Client: The target is a carrier domain-containing protein from Pseudomonadota: MELAEITKTVISLARKVDEKNITLTPESALVADLGLESVQIIEFLCEVEDHFDIVIGEDSLADVVTVSDLAELVYHLSREKKL

The starting antibody Fv, numbered sequentially along each chain, is: VH: QVQLPESGPRLVKPSETLSLTCSVSGESISRGDQFWTWIRQHPGKGLEWIGNILYNGRTRYSPSLKTRLTISIDTSKNQFYLRLNSATAADTAVYYCARLKLVPFGGYLGYFIMDVWGQGTTVTVSS VL: DIVMTQSPLSLPVTPGEPASISCRSSQSLPPGSKHNYVDWYLQKPGQSPQLLIYLNSIRFSGVPDRFSGSGSGTYFTLKISRVEAEDVGVYYCMQALHGLRTFGQGTKVEIK

Computed backbone of the complex, before any changes:
């Protein structure tokens, strides 16, 4: 799956937890813009893991700020899983 | 204060199942922002992570133990459990439960830390 | 599995003097990572492990500022600027990559 499709899917999944109903772009900050709190963050990550059939390392979260950052992580993890 | 006492049989025979309970007090195990963790410490050796469970039953297991390992949770009892099948002497250890908590980290999604540990319970696998 | 190797395994110390413990991982962090996913724990005699440092350099709540962590790549260091008698115990580094947590073998710190 290409990065552009992953990005669209991440945005779609983020809308499920977006209580502010803001316009989401690849540059949207998951915490600062969407206002996700710890419960919503874990629910969102579970949705991402289930959709892409990947395991997101809890420690990798400290490098993720934006939708784009998460999409790149998903892209990388999806390729590693196949290897 | 959150406390995580471990309990279960202290002696297990080889080939039998090692079963432990972690009873969580001072906090609901149903909080959706924490994983509940098992760790063990072998005699005279270091710590080994066993696995985690989320309130909804989602688990993550150490690859070395995965084929023998089941972690389960009962939110109505505020407890989570460890089952390790086909026990051997190598499973002799002090077993700890711990809380794996998501903490804020700047504008990033966060970072998970094991901030509360149980007191530990010793399990011996011997004839 | 990622192997975390600590040095030294035994560290006799004199109160008031500095101490340093190193930890080396068998794998570096993925390319592009901005942070080092290494935590440090102390297990005092007869107690459960307690968190000291997370994300390589952040002190956990209540941890004295004489403890500090640093390092990058595959090499990480915990320093105690002035050792106190209460600092004795076994120190562990831990890393988690892709959700797989592994500990170093421990460094026993004891008073000379």

Consultant: Every structure and effect on binding here is computed, not measured.

Client: VL Ser33 only grazes target Asp63. Quick sanity check on VL Ser33Ala: gain, loss, or wash?

Consultant: A predicted gain, so it becomes the baseline. Alanine also just grazes Asp63, so the contacts don't explain it.

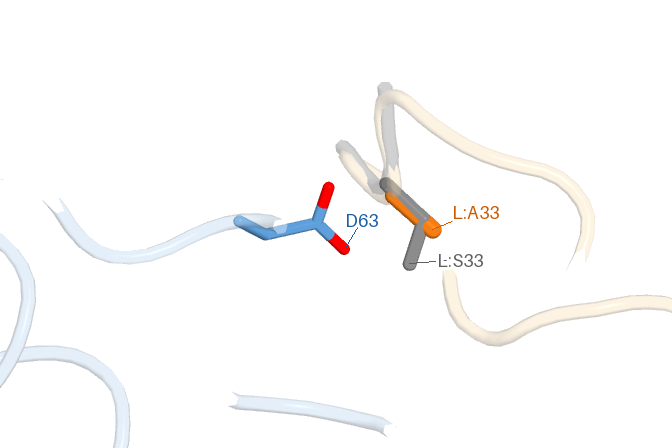
VL Ser33Ala is shown by target Asp63, with the old side chain gray, the new one orange and the target's residues blue. These views use one predicted model apiece and draw its polar contacts as dashes; only those that persist from model to model count as bonds in the text.

Client: VH Gly110 shares a backbone hydrogen bond with target Ala62. Does VH Gly110Tyr bring stronger binding than the baseline's?

Consultant: No, predicted binding weakens sharply. No reliable pose emerges; such a close backbone approach probably leaves no room for a ring.

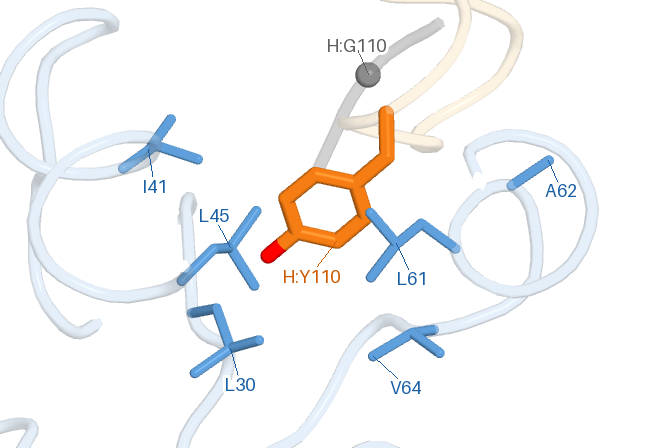
VH Gly110Tyr is shown with target Leu61, Ala62 and Val64.

Client: VH Asp33 touches target Ser38 and Val39, VH Phe112 meets target Ile42, Glu58 and Leu61, and VL Leu97 skims target Asp59. Is the binder improved by VH Asp33Asn + VH Phe112Tyr + VL Leu97Met?

Consultant: It appears not; modelled binding worsens greatly. Asparagine keeps only Ser38, tyrosine only Glu58, and methionine still skims Asp59. Lost hydrophobic packing may be responsible, but no mutation is isolated.

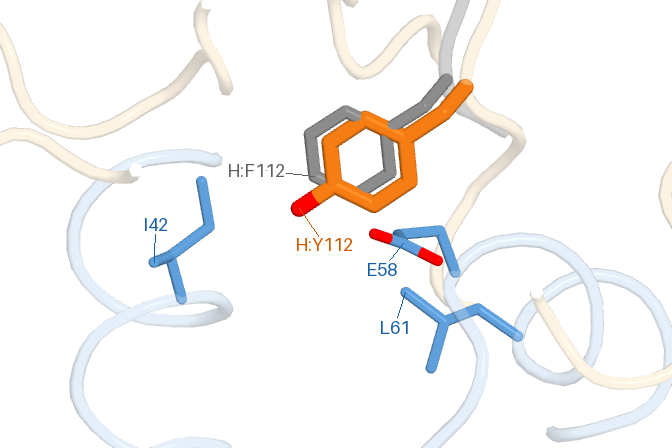
VH Phe112Tyr is shown with target Ile42, Glu58 and Leu61.

Client: VH Gly107 hardly reaches target Val31, Val64 and Val65; VL Tyr37 touches target Asp59 and hydrogen-bonds to Asp63. How does VH Gly107Gln + VL Tyr37Thr stack up against the baseline?

Consultant: Ahead in predicted binding, and both carry forward. Glutamine rests against Val65, while threonine keeps only Asp59. The added packing may help, though either mutation could be responsible.

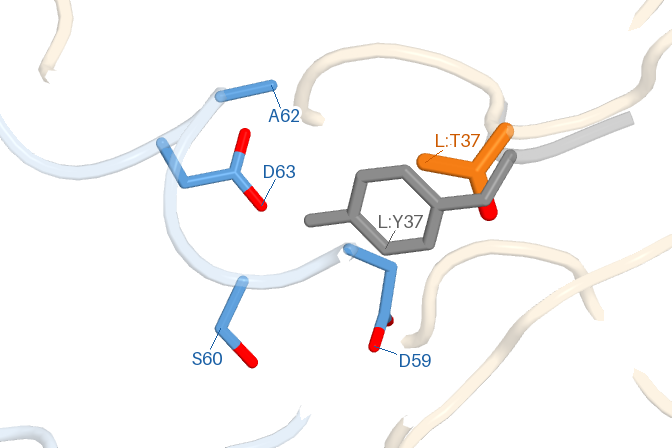
VL Tyr37Thr is shown with target Asp59 and Asp63.

Client: VH Gly32 brushes target Val39 and Ile42, VH Tyr108 covers target Ala62, Asp63 and Val65, and VL Gly99's backbone hydrogen-bonds to target Asp59. Would VH Gly32His + VH Tyr108Ala + VL Gly99Ala make a stronger or weaker binder?

Consultant: Neither; the prediction is comparable, so the baseline stays. Histidine touches Val39 and hydrogen-bonds to target Glu43, VH Ala108 keeps only Ala62, and VL Ala99 retains its bond. Gains and losses may cancel.

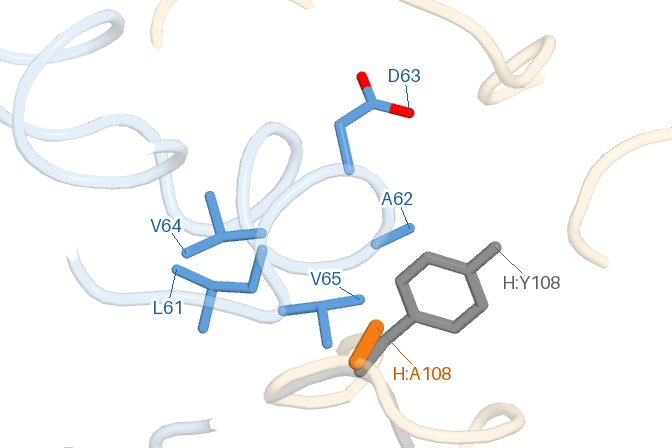
VH Tyr108Ala is shown with target Ala62, Asp63 and Val65.

Client: VH Phe105 lies against target Ala62; VL Ala33 now lacks a lasting contact. Characterise the effect of VH Phe105Asn + VL Ala33Ser.

Consultant: Very unfavourable: predicted binding suffers. Asparagine merely brushes target Val31, serine hydrogen-bonds to target Asp63, and VH Leu109 loses its backbone bond to target Leu61. The ring may brace CDR-H3, but undoing the first step could also cost.

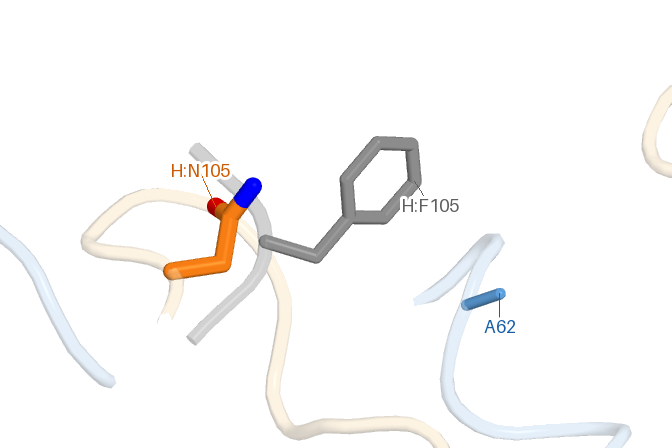
VH Phe105Asn is shown with target Ala62.

Client: VH Tyr108 covers target Ala62, Asp63 and Val65; VL Leu97 skims target Asp59. Quick check on VH Tyr108Arg + VL Leu97Ser: gain, loss, or wash?

Consultant: A predicted loss. Arginine hydrogen-bonds to Ala62's backbone but gives up Asp63; serine still skims Asp59. A flat ring may fit better, though serine could contribute to the loss.

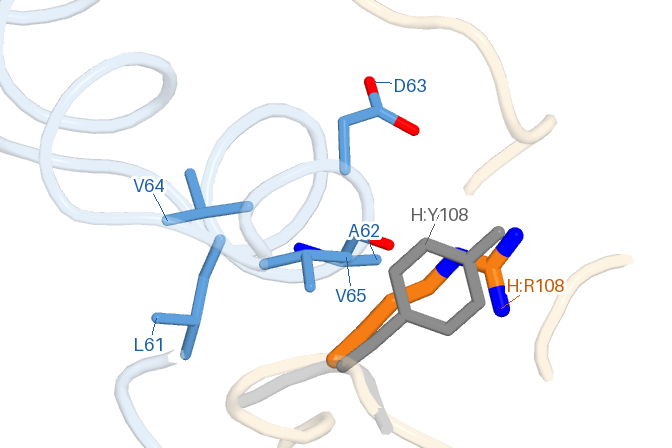
VH Tyr108Arg is shown with target Ala62, Asp63 and Val65.

Client: VH Leu102 nestles against target Ser38, Ile41 and Ile42. Does VH Leu102Phe + VH Tyr108Arg, replacing that same tyrosine, strengthen binding?

Consultant: No, computed binding weakens greatly. Phenylalanine keeps leucine's partners and arginine forms a salt bridge with target Asp63, but hydrogen bonds from VH Leu109 to target Leu61 and VL His35 to target Ala62 disappear. The replacements may displace their neighbours.

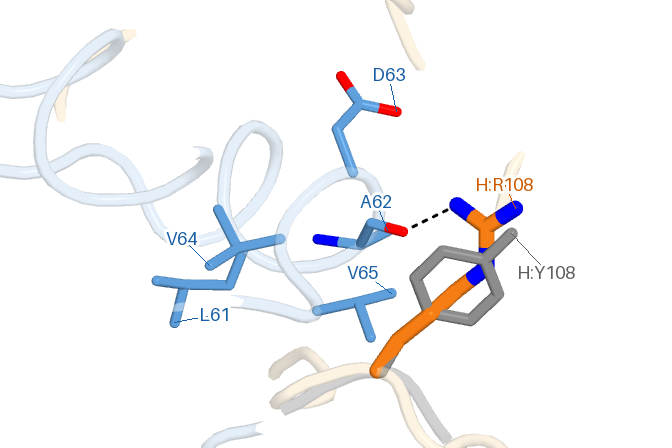
VH Tyr108Arg is shown with target Leu61, Ala62 and Asp63.

Client: VL His35 hydrogen-bonds to target Asp63 and the backbone of Ala62. Is the binder improved by VL His35Tyr?

Consultant: It appears not; predicted binding worsens. Tyrosine scarcely meets either residue, probably because its longer side chain cannot reproduce histidine's bonding geometry.

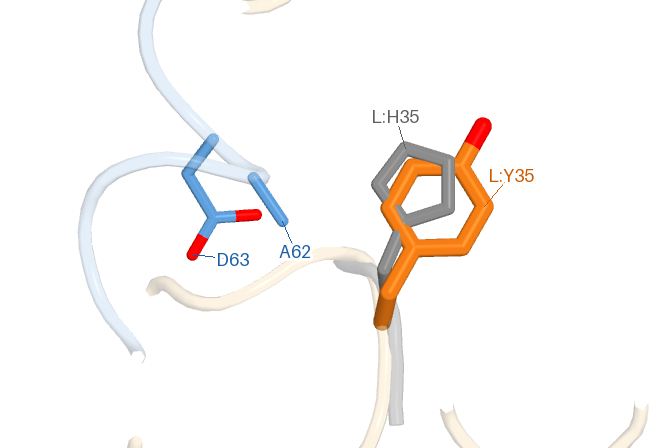
VL His35Tyr is shown with target Ala62 and Asp63.

Client: VH Leu102 contacts target Ser38, Ile41 and Ile42; VL Arg101 salt-bridges target Glu58. How does VH Leu102Pro + VL Arg101Ile stack up against the baseline?

Consultant: Far behind in the predictions. Proline keeps only Ser38, and isoleucine finds no stable partner. Losing hydrophobic packing and a charge pair together probably explains it.

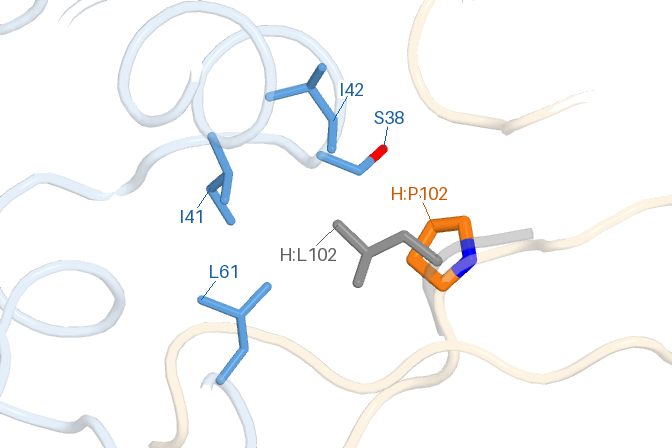
VH Leu102Pro is shown with target Ser38, Ile41 and Ile42.

Client: VH Leu109 sits among target Leu30, Ile41, Leu61 and Val64, pairing backbones with the last two; VH Phe112 meets target Ile42, Glu58 and Leu61. Would you call VH Leu109Pro + VH Phe112Met stronger or weaker?

Consultant: Weaker, as modelled. Proline still packs, but both backbone bonds vanish, as does VH Gly110's; methionine keeps only Glu58. Proline's lack of an amide hydrogen plausibly contributes.

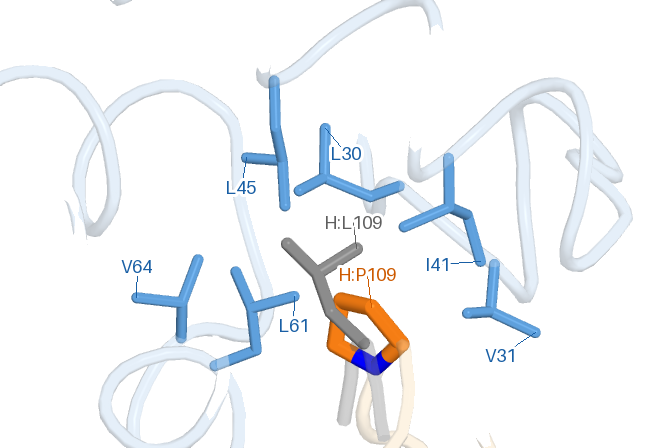
VH Leu109Pro is shown with target Leu30, Ile41, Leu61 and Val64.

Client: VH Arg60 salt-bridges target Glu49 and Glu58, VH Leu109 fills that same pocket, and VL Gly99 bonds to target Asp59. Characterise VH Arg60Ser + VH Leu109Val + VL Gly99Ser.

Consultant: Strongly unfavourable for predicted binding. VH Ser60 loses both bridges and valine loses the backbone bond to target Leu61. A new hydrogen bond from VL Ser99 to Glu58 apparently cannot compensate.

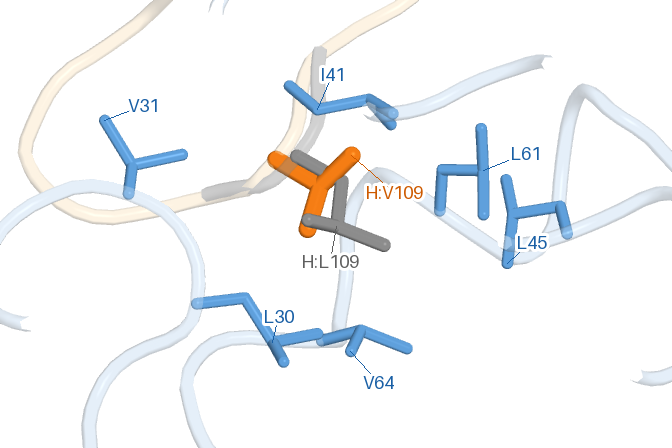
VH Leu109Val is shown with target Leu30, Ile41, Leu61 and Val64.

Client: VH Asp33 hydrogen-bonds to target Ser38, VH Leu102 contacts target Ser38, Ile41 and Ile42, and VL His98's backbone bonds to target Asp59. Quick check on VH Asp33Asn + VH Leu102His + VL His98Lys: gain, loss, or wash?

Consultant: A predicted gain, and all three join the baseline. Asparagine nearly disengages, histidine takes over hydrogen bonding to Ser38, and lysine adds a salt bridge with target Glu80. More positive charge may suit this acidic surface, though no mutation earns sole credit.

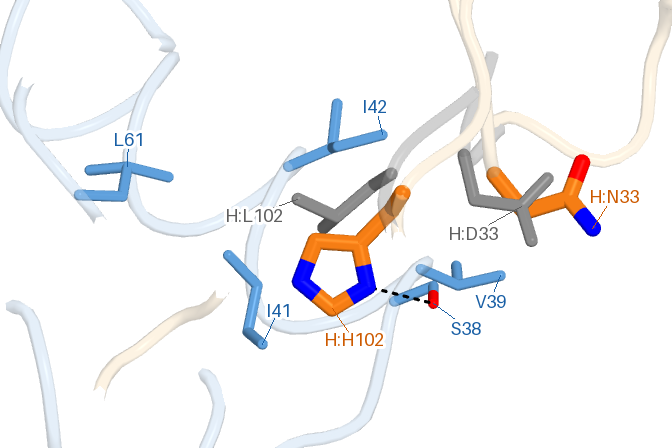
VH Leu102His + VH Asp33Asn are shown with target Ser38, Val39, Ile41 and Ile42.

Client: VH Phe112 now rests against target Ile42 and Glu58. Does VH Phe112Asp bring stronger binding?

Consultant: No, expected binding weakens sharply. Aspartate lands beside Glu58, the pose shifts, and VH Arg60 loses its bridge to that glutamate. Like-charge repulsion and lost packing are the likely causes.

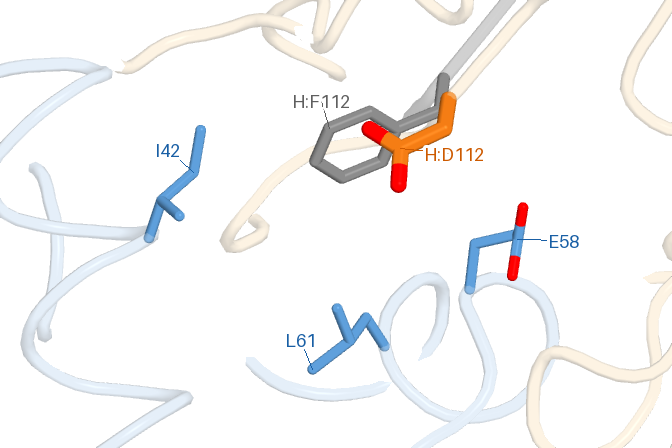
VH Phe112Asp is shown with target Ile42, Glu58 and Leu61.

Client: VH His102 hydrogen-bonds to target Ser38; VH Gln107 touches target Val65. Is the binder improved by VH His102Leu + VH Gln107Gly?

Consultant: It appears not; modelled binding worsens. Leucine regains target Ile41 without the hydrogen bond, glycine hardly reaches Val65, and VL Lys98 loses its salt bridge. At least one of the replaced residues seems useful.

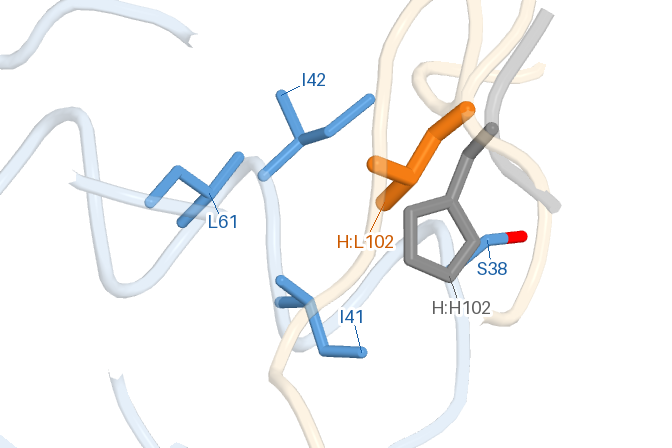
VH His102Leu is shown with target Ser38 and Ile41.

Client: VL Arg101 salt-bridges target Glu58. How does VL Arg101Gln stack up against the baseline?

Consultant: Behind it in predicted binding. Glutamine only grazes Glu58, and several VL contacts with target Asp59 fade. Positive charge probably matters here, which also fits the isoleucine step.

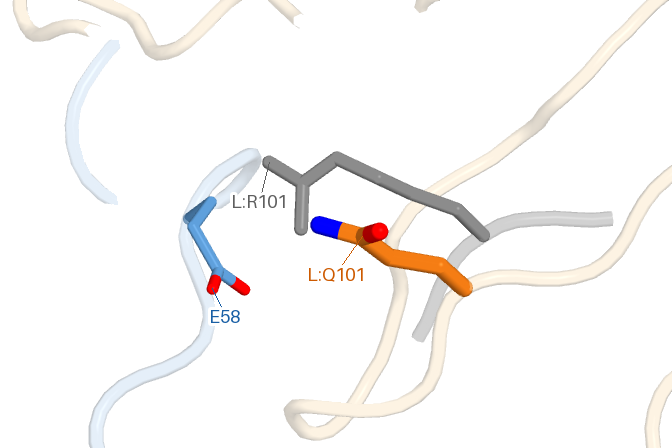
VL Arg101Gln is shown with target Glu58.

Client: Which design is best overall?

Consultant: The one with VH Asp33Asn + VH Leu102His + VH Gly107Gln + VL Ser33Ala + VL Tyr37Thr + VL His98Lys, which has a confidently modelled interface and is predicted to bind far better than the start: VH: QVQLPESGPRLVKPSETLSLTCSVSGESISRGNQFWTWIRQHPGKGLEWIGNILYNGRTRYSPSLKTRLTISIDTSKNQFYLRLNSATAADTAVYYCARLKHVPFGQYLGYFIMDVWGQGTTVTVSS VL: DIVMTQSPLSLPVTPGEPASISCRSSQSLPPGAKHNTVDWYLQKPGQSPQLLIYLNSIRFSGVPDRFSGSGSGTYFTLKISRVEAEDVGVYYCMQALKGLRTFGQGTKVEIK

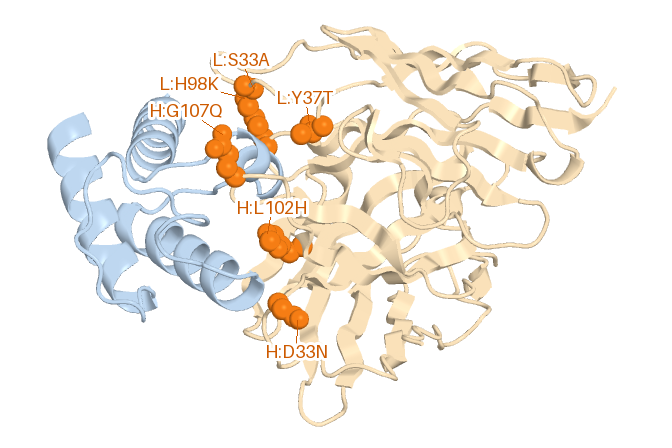
The final complex shows the target pale blue, the binder pale orange and side chains changed from the start as orange spheres.

Client: What does this target want from a binder?

Consultant: The predictions favour a CDR-H3 that pairs backbones with target Leu61, Ala62 and Val64, with VH Leu109 filling the hydrophobic pocket and VH Gly110 staying tiny. Around it, they favour aromatic VH Phe105 and Phe112, and less clearly VH Tyr108. They also favour positive side chains facing the target's acids: VH Arg58 at Glu49 and Asp50, VH Arg60 and VL Arg101 at Glu58, and VL Lys98 at Glu80, though only VL Arg101 is tested alone. VL His35 and VH His102 supply hydrogen bonds to target Asp63 and Ser38, respectively.

They disfavour bulk at VH 110, negative charge at VH 112, tyrosine at VL 35, a neutral residue at VL 101, and combinations that break the backbone pairing.